Side-chain swaps in a nanobody against a nucleotidyltransferase family protein

Target, a nucleotidyltransferase family protein from Alphaproteobacteria: MSAPVDIRPQDLHAVWGVLSAALPKDAQVFVFGSRAKGNAKRASDLDLAVDLGRALSRAERILLAEGFEASDLPYRVDVVDLWDVSESFAAIIEGDKVALAKVEVSG

Starting nanobody, numbered sequentially rather than by an antibody scheme: QVQLAESGGGLVQPGGSLRLSCSASGGLDNIDAVGWYRQAPGKQRELVASILLRFSGSTNYADSVKGRFTISRDNVEKRVYLEMNNLKPEDTAVYYCNAIVGRSDYWGQGTQVTVSS

Co-folded model of the target and the binder:
């Protein structure tokens, strides 16, 4: 059993609901921070980093913010655009990021 | 504009301990993350430890310092610390505090740590 990300399955489903509505299908999404390290508390923030190969558009940023605000998630979700961060912050994120597991699909 | 000040460096024998301190003008309230970096002569600057202040509060460490160094914040004194234990000659470097505020980076002037018998 792999546990690279500490997120309840129902929460993961809600997160992907927001992400898929806001971002193109080829977006790469990562978790960093405490949930990536497997030592998060229940109320810990979910820290996400997105990589589209380009900066997020204003529309994408709005859809993410509104989608997570409207969600039933029991914690805050912070989204960072990997193409719009300082070099130092990118290095910190790179040190602990883990791919966000998708909801199980056939295959 | 954020101004950073490091302190706590010095000369110490192998196996010794030091605690570095980083303070920020205006305090820590709007700082997203702090990193401690070090640069030894002839080497590139490397990230040693980091703490996510406005995010999950997660800490991370370079493999070379895990178990010996601890990064922490003090909400009362509004400082970030790097507690360094069991110091080795290879830890000798100038140590820099880095603060991330939005898309901006701020750096201190550095503090020298020398580990020598």
């Amino acid at each position: 059993m792999s546990a690279p990300v500490d997120i309840r399955p129902q929460d993961l489903h809600a997160v992907w609901g927001v992400l898929s509505a806001a971002l193109p299908k080829d977006a790469q999404v990562f978790v960093f921070g405490s949930r990536a390290k497997g030592n998060a508390k229940r109320a810990s923030d979910l820290d996400l980093a997105v990589d589209l190969g380009r900066a997020l558009s204003r529309a994408e940023r709005i859809l993410l913010a509104e989608g997570f605000e409207a969600s039933d998630l029991p914690y805050r979700v912070d989204v960072v655009d990997l193409w719009d961060v300082s070099e130092s912050f990118a290095a910190i994120i790179e040190g602990d990021k883990v791919a966000l597991a998708k909801v199980e699909v056939s295959g | 504009q954020v101004q950073l000040a490091e302190s706590g460096g010095g000369l110490v024998q192998p196996g010794g301990s030091l605690r570095l301190s980083c303070s920020a003008s205006g305090g820590l309230d709007n700082i997203d993350a702090v990193g401690w970096y070090r640069q030894a002569p002839g080497k590139q600057r490397e990230l040693v430890a980091s703490i996510l202040l406005r995010f999950s509060g997660s800490t991370n460490y370079a493999d070379s310092v895990k178990g010996r160094f601890t990064i922490s914040r003090d909400n009362v004194e509004k400082r970030v610390y790097l507690e360094m234990n069991n110091l080795k000659p290879e830890d000798t470097a100038v140590y820099y505090c880095n603060a991330i505020v939005g898309r901006s980076d701020y750096w201190g002037q550095g503090t020298q740590v020398t580990v020598s018998s």

All structures and binding outcomes described here were predicted by computation, not measured.

1. The first mutant carried S104T in CDR3, where the binder's Ser104 had no lasting contact with the target. The swap yielded a binder predicted to grip more firmly than the starting design, and it became the reference, the best design so far. Thr104 only grazed the target's Ser86, which hardly explains the gain, though a branched side chain may have steadied the loop.

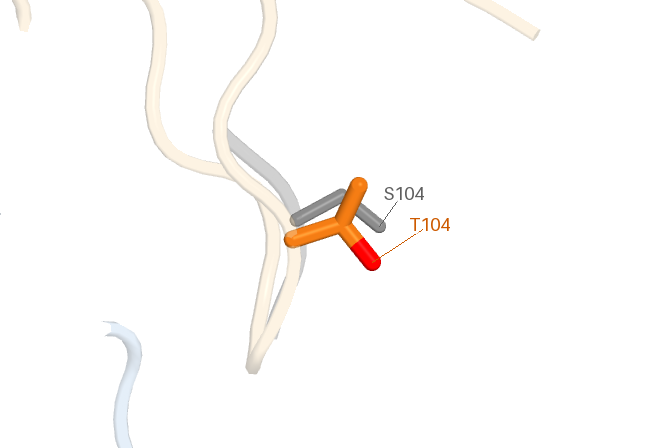
The S104T site, with no target residue near enough to draw; close-ups show the old side chain in gray, the new one in orange and target residues in blue. Dashes in these pictures mark polar contacts in a single prediction; the text counts only contacts that most of the models share.

2. F55R/R103I changed two loops. In CDR2, Phe55 had rested against the target's Phe32, Asp47, Asp78, Val80 and Phe89; in CDR3, Arg103 had lain against the target's Asp84 and Val85, forming a salt bridge with the aspartate. The pair was expected to lower affinity sharply and was dropped. The mutant could not be placed reliably on the target. Losing the aromatic ring, the salt bridge or both could have been responsible.

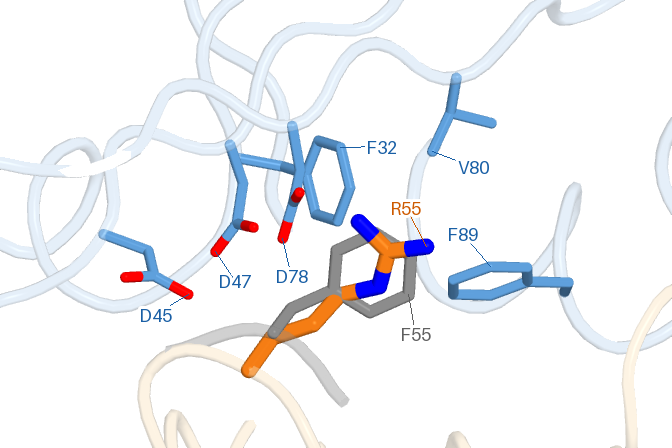
F55R with the target's Phe32, Asp47, Asp78, Val80 and Phe89.

3. F55L altered only the binder's Phe55, replacing the ring that reached the target's Phe32, Val80, Phe89 and nearby aspartates. Predicted binding after this swap was greatly reduced, so the reference stood. Again no dependable complex emerged. Leucine is hydrophobic too, which suggested that greasiness was not enough here and that the flat shape of the ring mattered.

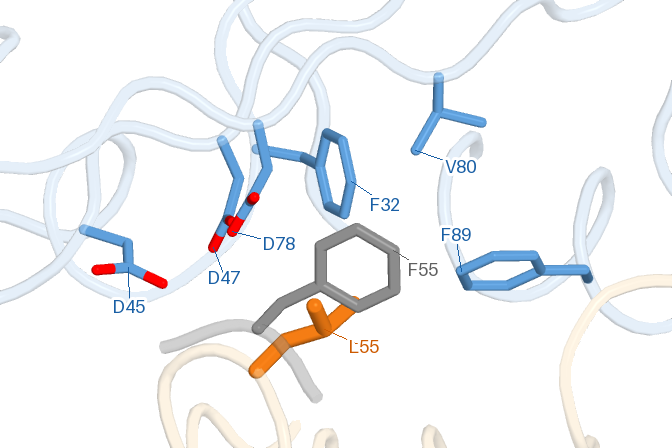
F55L with the target's Phe32, Asp47, Asp78, Val80 and Phe89.

4. L52I rearranged a CDR2 side chain that had leaned on the target's Phe32. Following the swap, the binder was predicted to bind more weakly, and Leu52 stayed. Ile52 still met Phe32 and also reached the target's Ile92. The binder's Ser58 left the target's Ser34 and hydrogen-bonded to its Asp96, while the binder's Asn60 settled against the target's Gly95. Branching closer to the backbone may have nudged CDR2 out of position despite the added contacts.

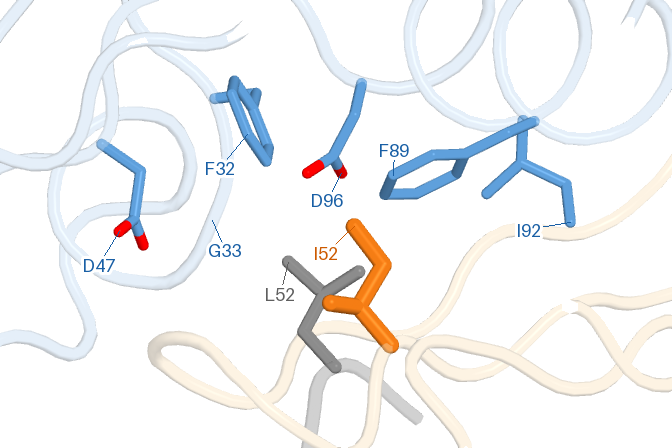
L52I with the target's Phe32, Phe89, Ile92 and Asp96.

5. Consider A33I in CDR1, where the binder's Ala33 had only just reached the target's Phe89. It helped predicted binding greatly, and the mutant became the reference. Ile33 nestled against both Phe89 and Ile92 on a target helix, and the binder's Gly102 gained a backbone-to-backbone hydrogen bond with the target's Ser86. The larger side chain probably filled a hydrophobic gap that alanine's methyl group had left open.

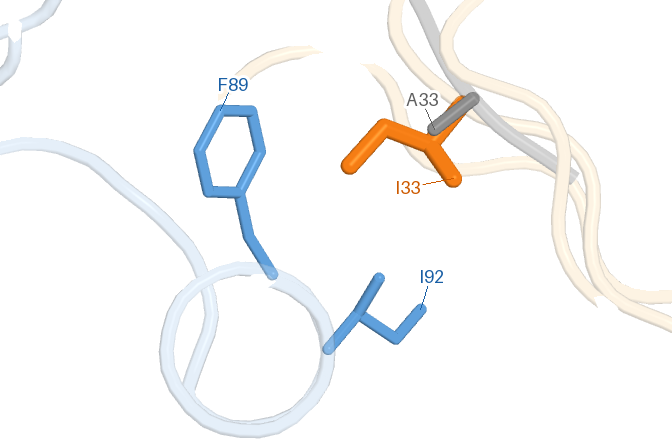
A33I with the target's Phe89 and Ile92.

6. F55S put a small polar group in place of the binder's ring, which had spanned the target's Phe32, Asp47, Asp78, Val80 and Phe89. It yielded a binder predicted to grip less firmly than the reference and was not kept. Ser55 touched the target's Asp45 and Asp78 and hydrogen-bonded to Asp47, but lost the hydrophobic partners. The binder's Leu52 and Arg54 took up contact with the target's Phe89, and a hydrogen bond to the backbone of the target's Ser34 passed from the binder's Ser56 to its Ser58. These adjustments may have partly compensated, in a way leucine apparently could not on the earlier reference.

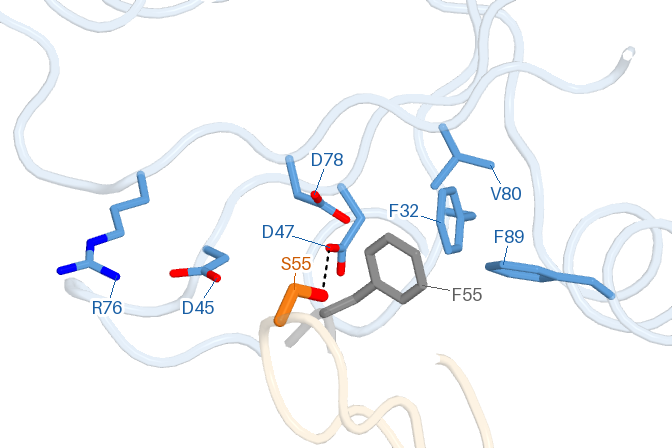
F55S with the target's Phe32, Asp45, Asp47, Asp78, Val80 and Phe89.

7. D32E lengthened an acidic CDR1 side chain that had brushed the target's Phe89. The swap was expected to lower affinity, and Asp32 was retained. Glu32 made the same faint contact, so the interface offered no clear explanation. The shorter aspartate may simply have suited the shape of the loop.

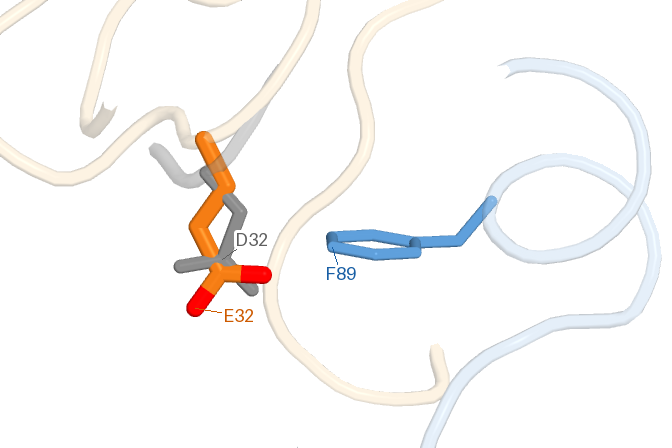
D32E with the target's Phe89.

8. I100A trimmed a CDR3 side chain that had sat against the target's Ser88 and Phe89. Modelled binding after the swap was reduced, leaving the reference unchanged. Ala100 only skimmed the target's Ser86 and Phe89. Other contacts shifted: the binder's Leu47 replaced its Ser50 against the target's Ile92, its Arg54 lost a salt bridge to the target's Asp78, and its Phe55 left the target's Phe32. Isoleucine's bulk probably both covered Phe89 and helped hold the binder in register.

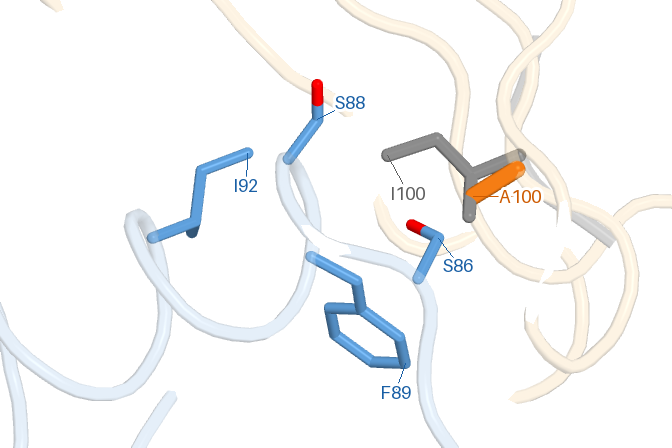
I100A with the target's Ser86, Ser88, Phe89 and Ile92.

9. D32E/F55L combined swaps at the binder's Asp32, which had grazed the target's Phe89, and its Phe55, which had lain among the target's Phe32, Val80, Phe89 and neighbouring aspartates. Following both, the binder was predicted to bind far more weakly and was discarded. No trustworthy arrangement of the two proteins was found. Each swap had been unfavourable alone, and the result resembled that of F55L by itself.

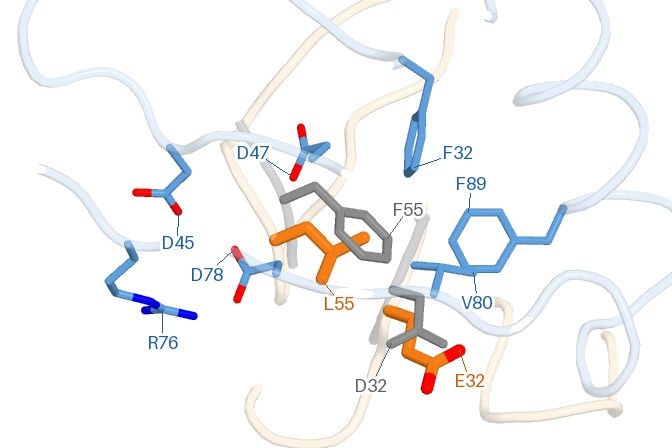
The D32E/F55L mutant with the target's Phe32, Asp47, Asp78, Val80 and Phe89.

10. Next came R54I in CDR2, where the binder's Arg54 had formed a salt bridge with Asp78 on a target strand. It hurt predicted binding badly, so the arginine stayed. The mutant's position on the target was too uncertain to read contacts from. Isoleucine cannot pair with a carboxylate, and the lost charge was a plausible cause, although a change in loop shape could also have contributed.

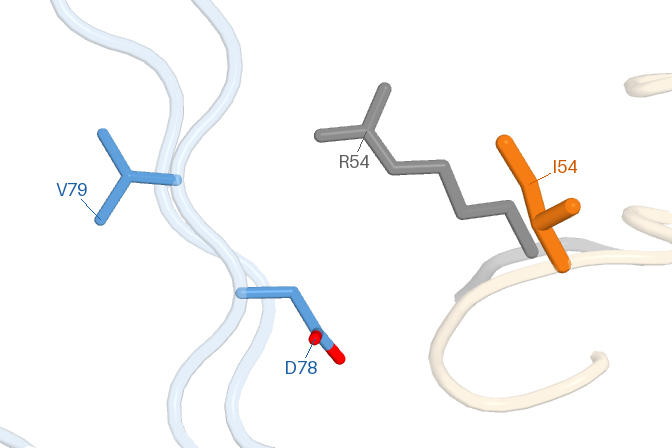
R54I with the target's Asp78 and Val79.

11. F55Y/S56D changed adjacent CDR2 residues. Phe55 had occupied its usual patch around the target's Phe32, Val80 and Phe89, while Ser56 had hydrogen-bonded to the target's Asp47 and to the backbone of its Ser34. The pair yielded a binder predicted to grip less firmly and was set aside. Tyr55 kept most of the ring's contacts but lost the target's Asp78. Asp56 bonded to the target's Ser34 and touched Gly33, but brought a negative charge close to Asp47. Either that repulsion or the tyrosine's hydroxyl could have been the cost.

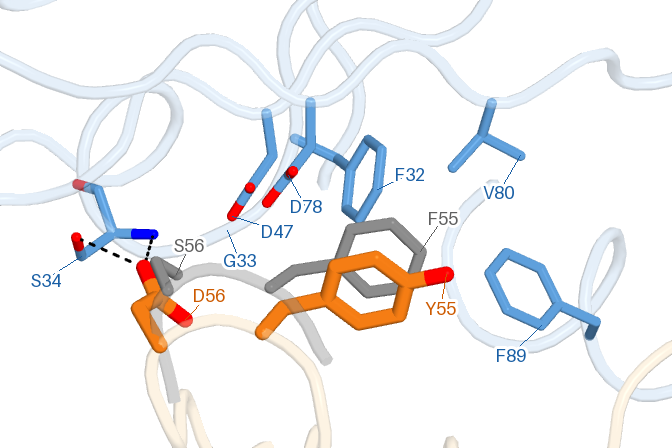
F55Y/S56D with the target's Phe32, Gly33, Ser34, Asp47, Asp78, Val80 and Phe89.

12. F55Y/G102A paired the same change to the binder's ring, beside the target's Phe32, Val80 and Phe89, with one at CDR3's Gly102, whose backbone had bonded to that of the target's Ser86. Together they were expected to lower affinity, and neither was kept. Both positions preserved their contacts, but the binder's Arg54 lost its salt bridge to the target's Asp78, and its Ser58 left the target's Ser34. Tyrosine was common to this mutant and the previous one, making it a suspect, though it was never tested alone.

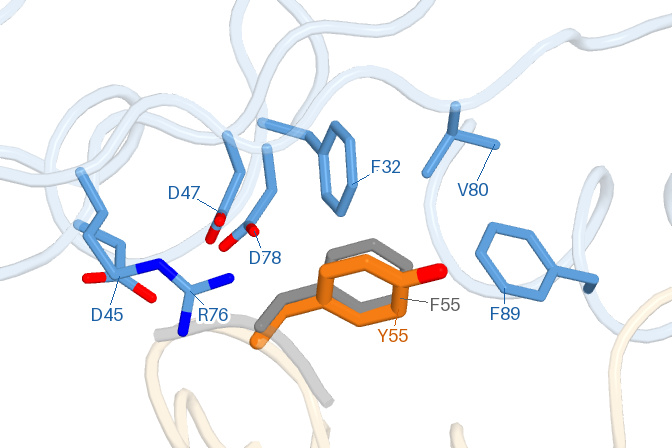
F55Y with the target's Phe32, Asp47, Asp78, Val80 and Phe89.

13. N30G/N98Q replaced the binder's Asn30 in CDR1 and Asn98 in CDR3, neither of which had touched the target consistently. Computed binding after the pair was improved, and both swaps entered the reference. Gly30 still made no steady contact, whereas Gln98 hydrogen-bonded to the target's Ser88; the binder's Ser58 slipped off the target's Ser34. Glutamine's extra reach offered a likely reason, but glycine might also have eased the CDR1 backbone, so neither could take sole credit.

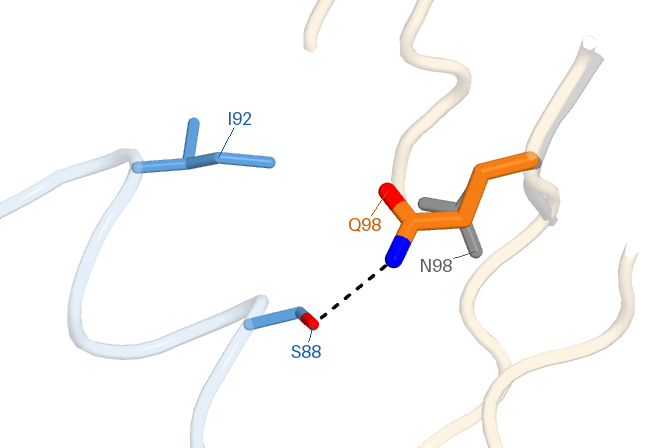
N98Q with the target's Ser88 and Ile92.

14. F55W/D105K enlarged the binder's ring beside the target's Phe32, Val80 and Phe89, and reversed the charge of CDR3's Asp105, which had hydrogen-bonded to the target's Ser86 and Ser88. Following these swaps, the binder was predicted to bind much more weakly, and the reference held. The prediction did not settle on a credible complex. Tryptophan may have been too large, and lysine's side chain cannot accept hydrogen bonds as aspartate's does, but the effects could not be separated.

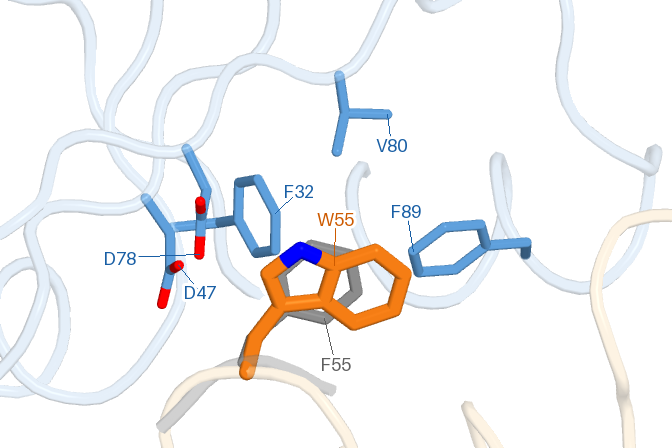
F55W with the target's Phe32, Asp47, Asp78, Val80 and Phe89.

15. Now take S56D alone, at the binder serine that had touched the target's Ser34 and hydrogen-bonded to it and to Asp47. It made little difference to predicted binding and was not adopted. Asp56 bonded to the target's Ser34 and touched Ser44, but sat near the like-charged Asp45, so gains and losses may have cancelled. This pointed further toward tyrosine as the problem in mutant 11, although the reference had changed since then.

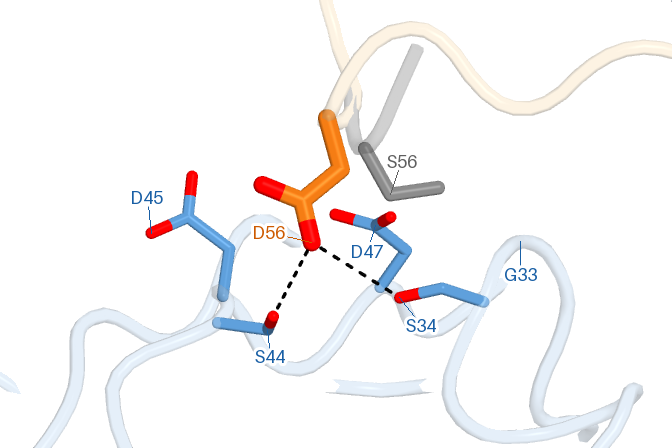
S56D with the target's Ser34, Ser44, Asp45 and Asp47.

16. D29S removed a charge from CDR1, where the binder's Asp29 had made no persistent contact. It yielded a binder predicted to grip about as firmly as the reference, which stayed in place. Ser29 did not engage the target either, consistent with a position outside the interface.

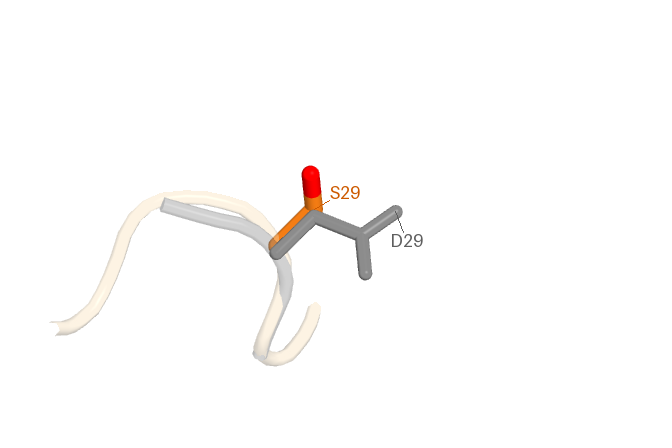
The D29S site, with no target residue near enough to draw.

17. D32E/S58D changed the binder's Asp32, by now resting on the target's Phe89, and CDR2's Ser58, which had touched the target's Gly33. The combination was expected to lower affinity and was not carried forward. Glu32 only brushed Phe89. Asp58 contacted the target's Gly33 and Ser34 and formed a salt bridge with Lys37, but lay close to the negative Asp96. Since D32E had already been unfavourable alone, the loss could not be pinned on Asp58.

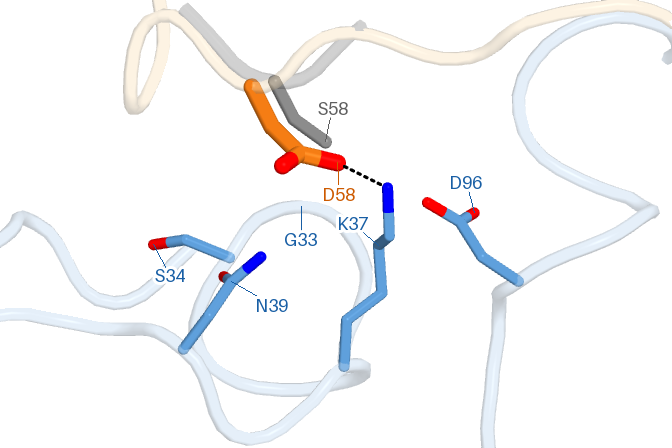
S58D with the target's Gly33, Ser34, Lys37 and Asp96.

18. L52V shortened the binder's Leu52, which had lain against the target's Phe32. Predicted binding after the swap was sharply reduced, so leucine remained. No reliable binding geometry was obtained. Valine shares isoleucine's branching near the backbone and has less reach, which may explain why its penalty was the larger of the two.

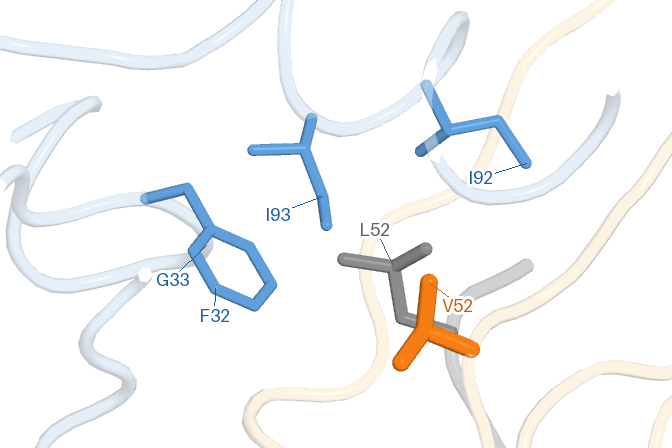
L52V with the target's Phe32, Gly33, Ile92 and Ile93.

The best design overall was mutant 13, carrying N30G/A33I/N98Q/S104T. It had a confidently modelled interface and was predicted to bind far better than the starting nanobody.

Final sequence: QVQLAESGGGLVQPGGSLRLSCSASGGLDGIDIVGWYRQAPGKQRELVASILLRFSGSTNYADSVKGRFTISRDNVEKRVYLEMNNLKPEDTAVYYCQAIVGRTDYWGQGTQVTVSS

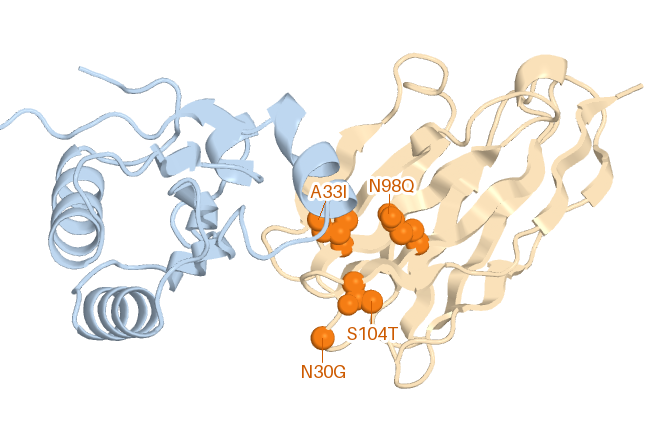
The final complex, with the target in pale blue, the binder in pale orange and side chains that differ from the start as orange spheres.

For this target, the predictions favored close hydrophobic coverage of Phe32, Val80, Phe89 and Ile92. On the binder, that meant phenylalanine at 55, leucine at 52, and isoleucine rather than alanine at 33 and 100. The largest gain came from enlarging position 33 to meet the target's Phe89 and Ile92.

Around that core, they favored well-matched polar partners. The binder's Arg54 paired with the target's Asp78 and was costly to replace with isoleucine. Its Arg103 paired with the target's Asp84, while Gln98, Asp105 and the Gly102 backbone hydrogen-bonded to the target's Ser86 and Ser88, though none of these binder positions was tested alone. The predictions also preferred threonine at binder position 104 and aspartate at 32, and tolerated the single swaps tried at 29 and 56.

The changes to avoid were replacing the binder's Phe55, since every mutant that did so fared worse, putting isoleucine or valine at 52, shrinking 100 and removing the charge at 54. New acidic groups at 56 or 58 landed near target aspartates and brought no evident benefit. Extra contacts did not by themselves improve predicted binding, and the favored swaps left the CDR2 sequence intact.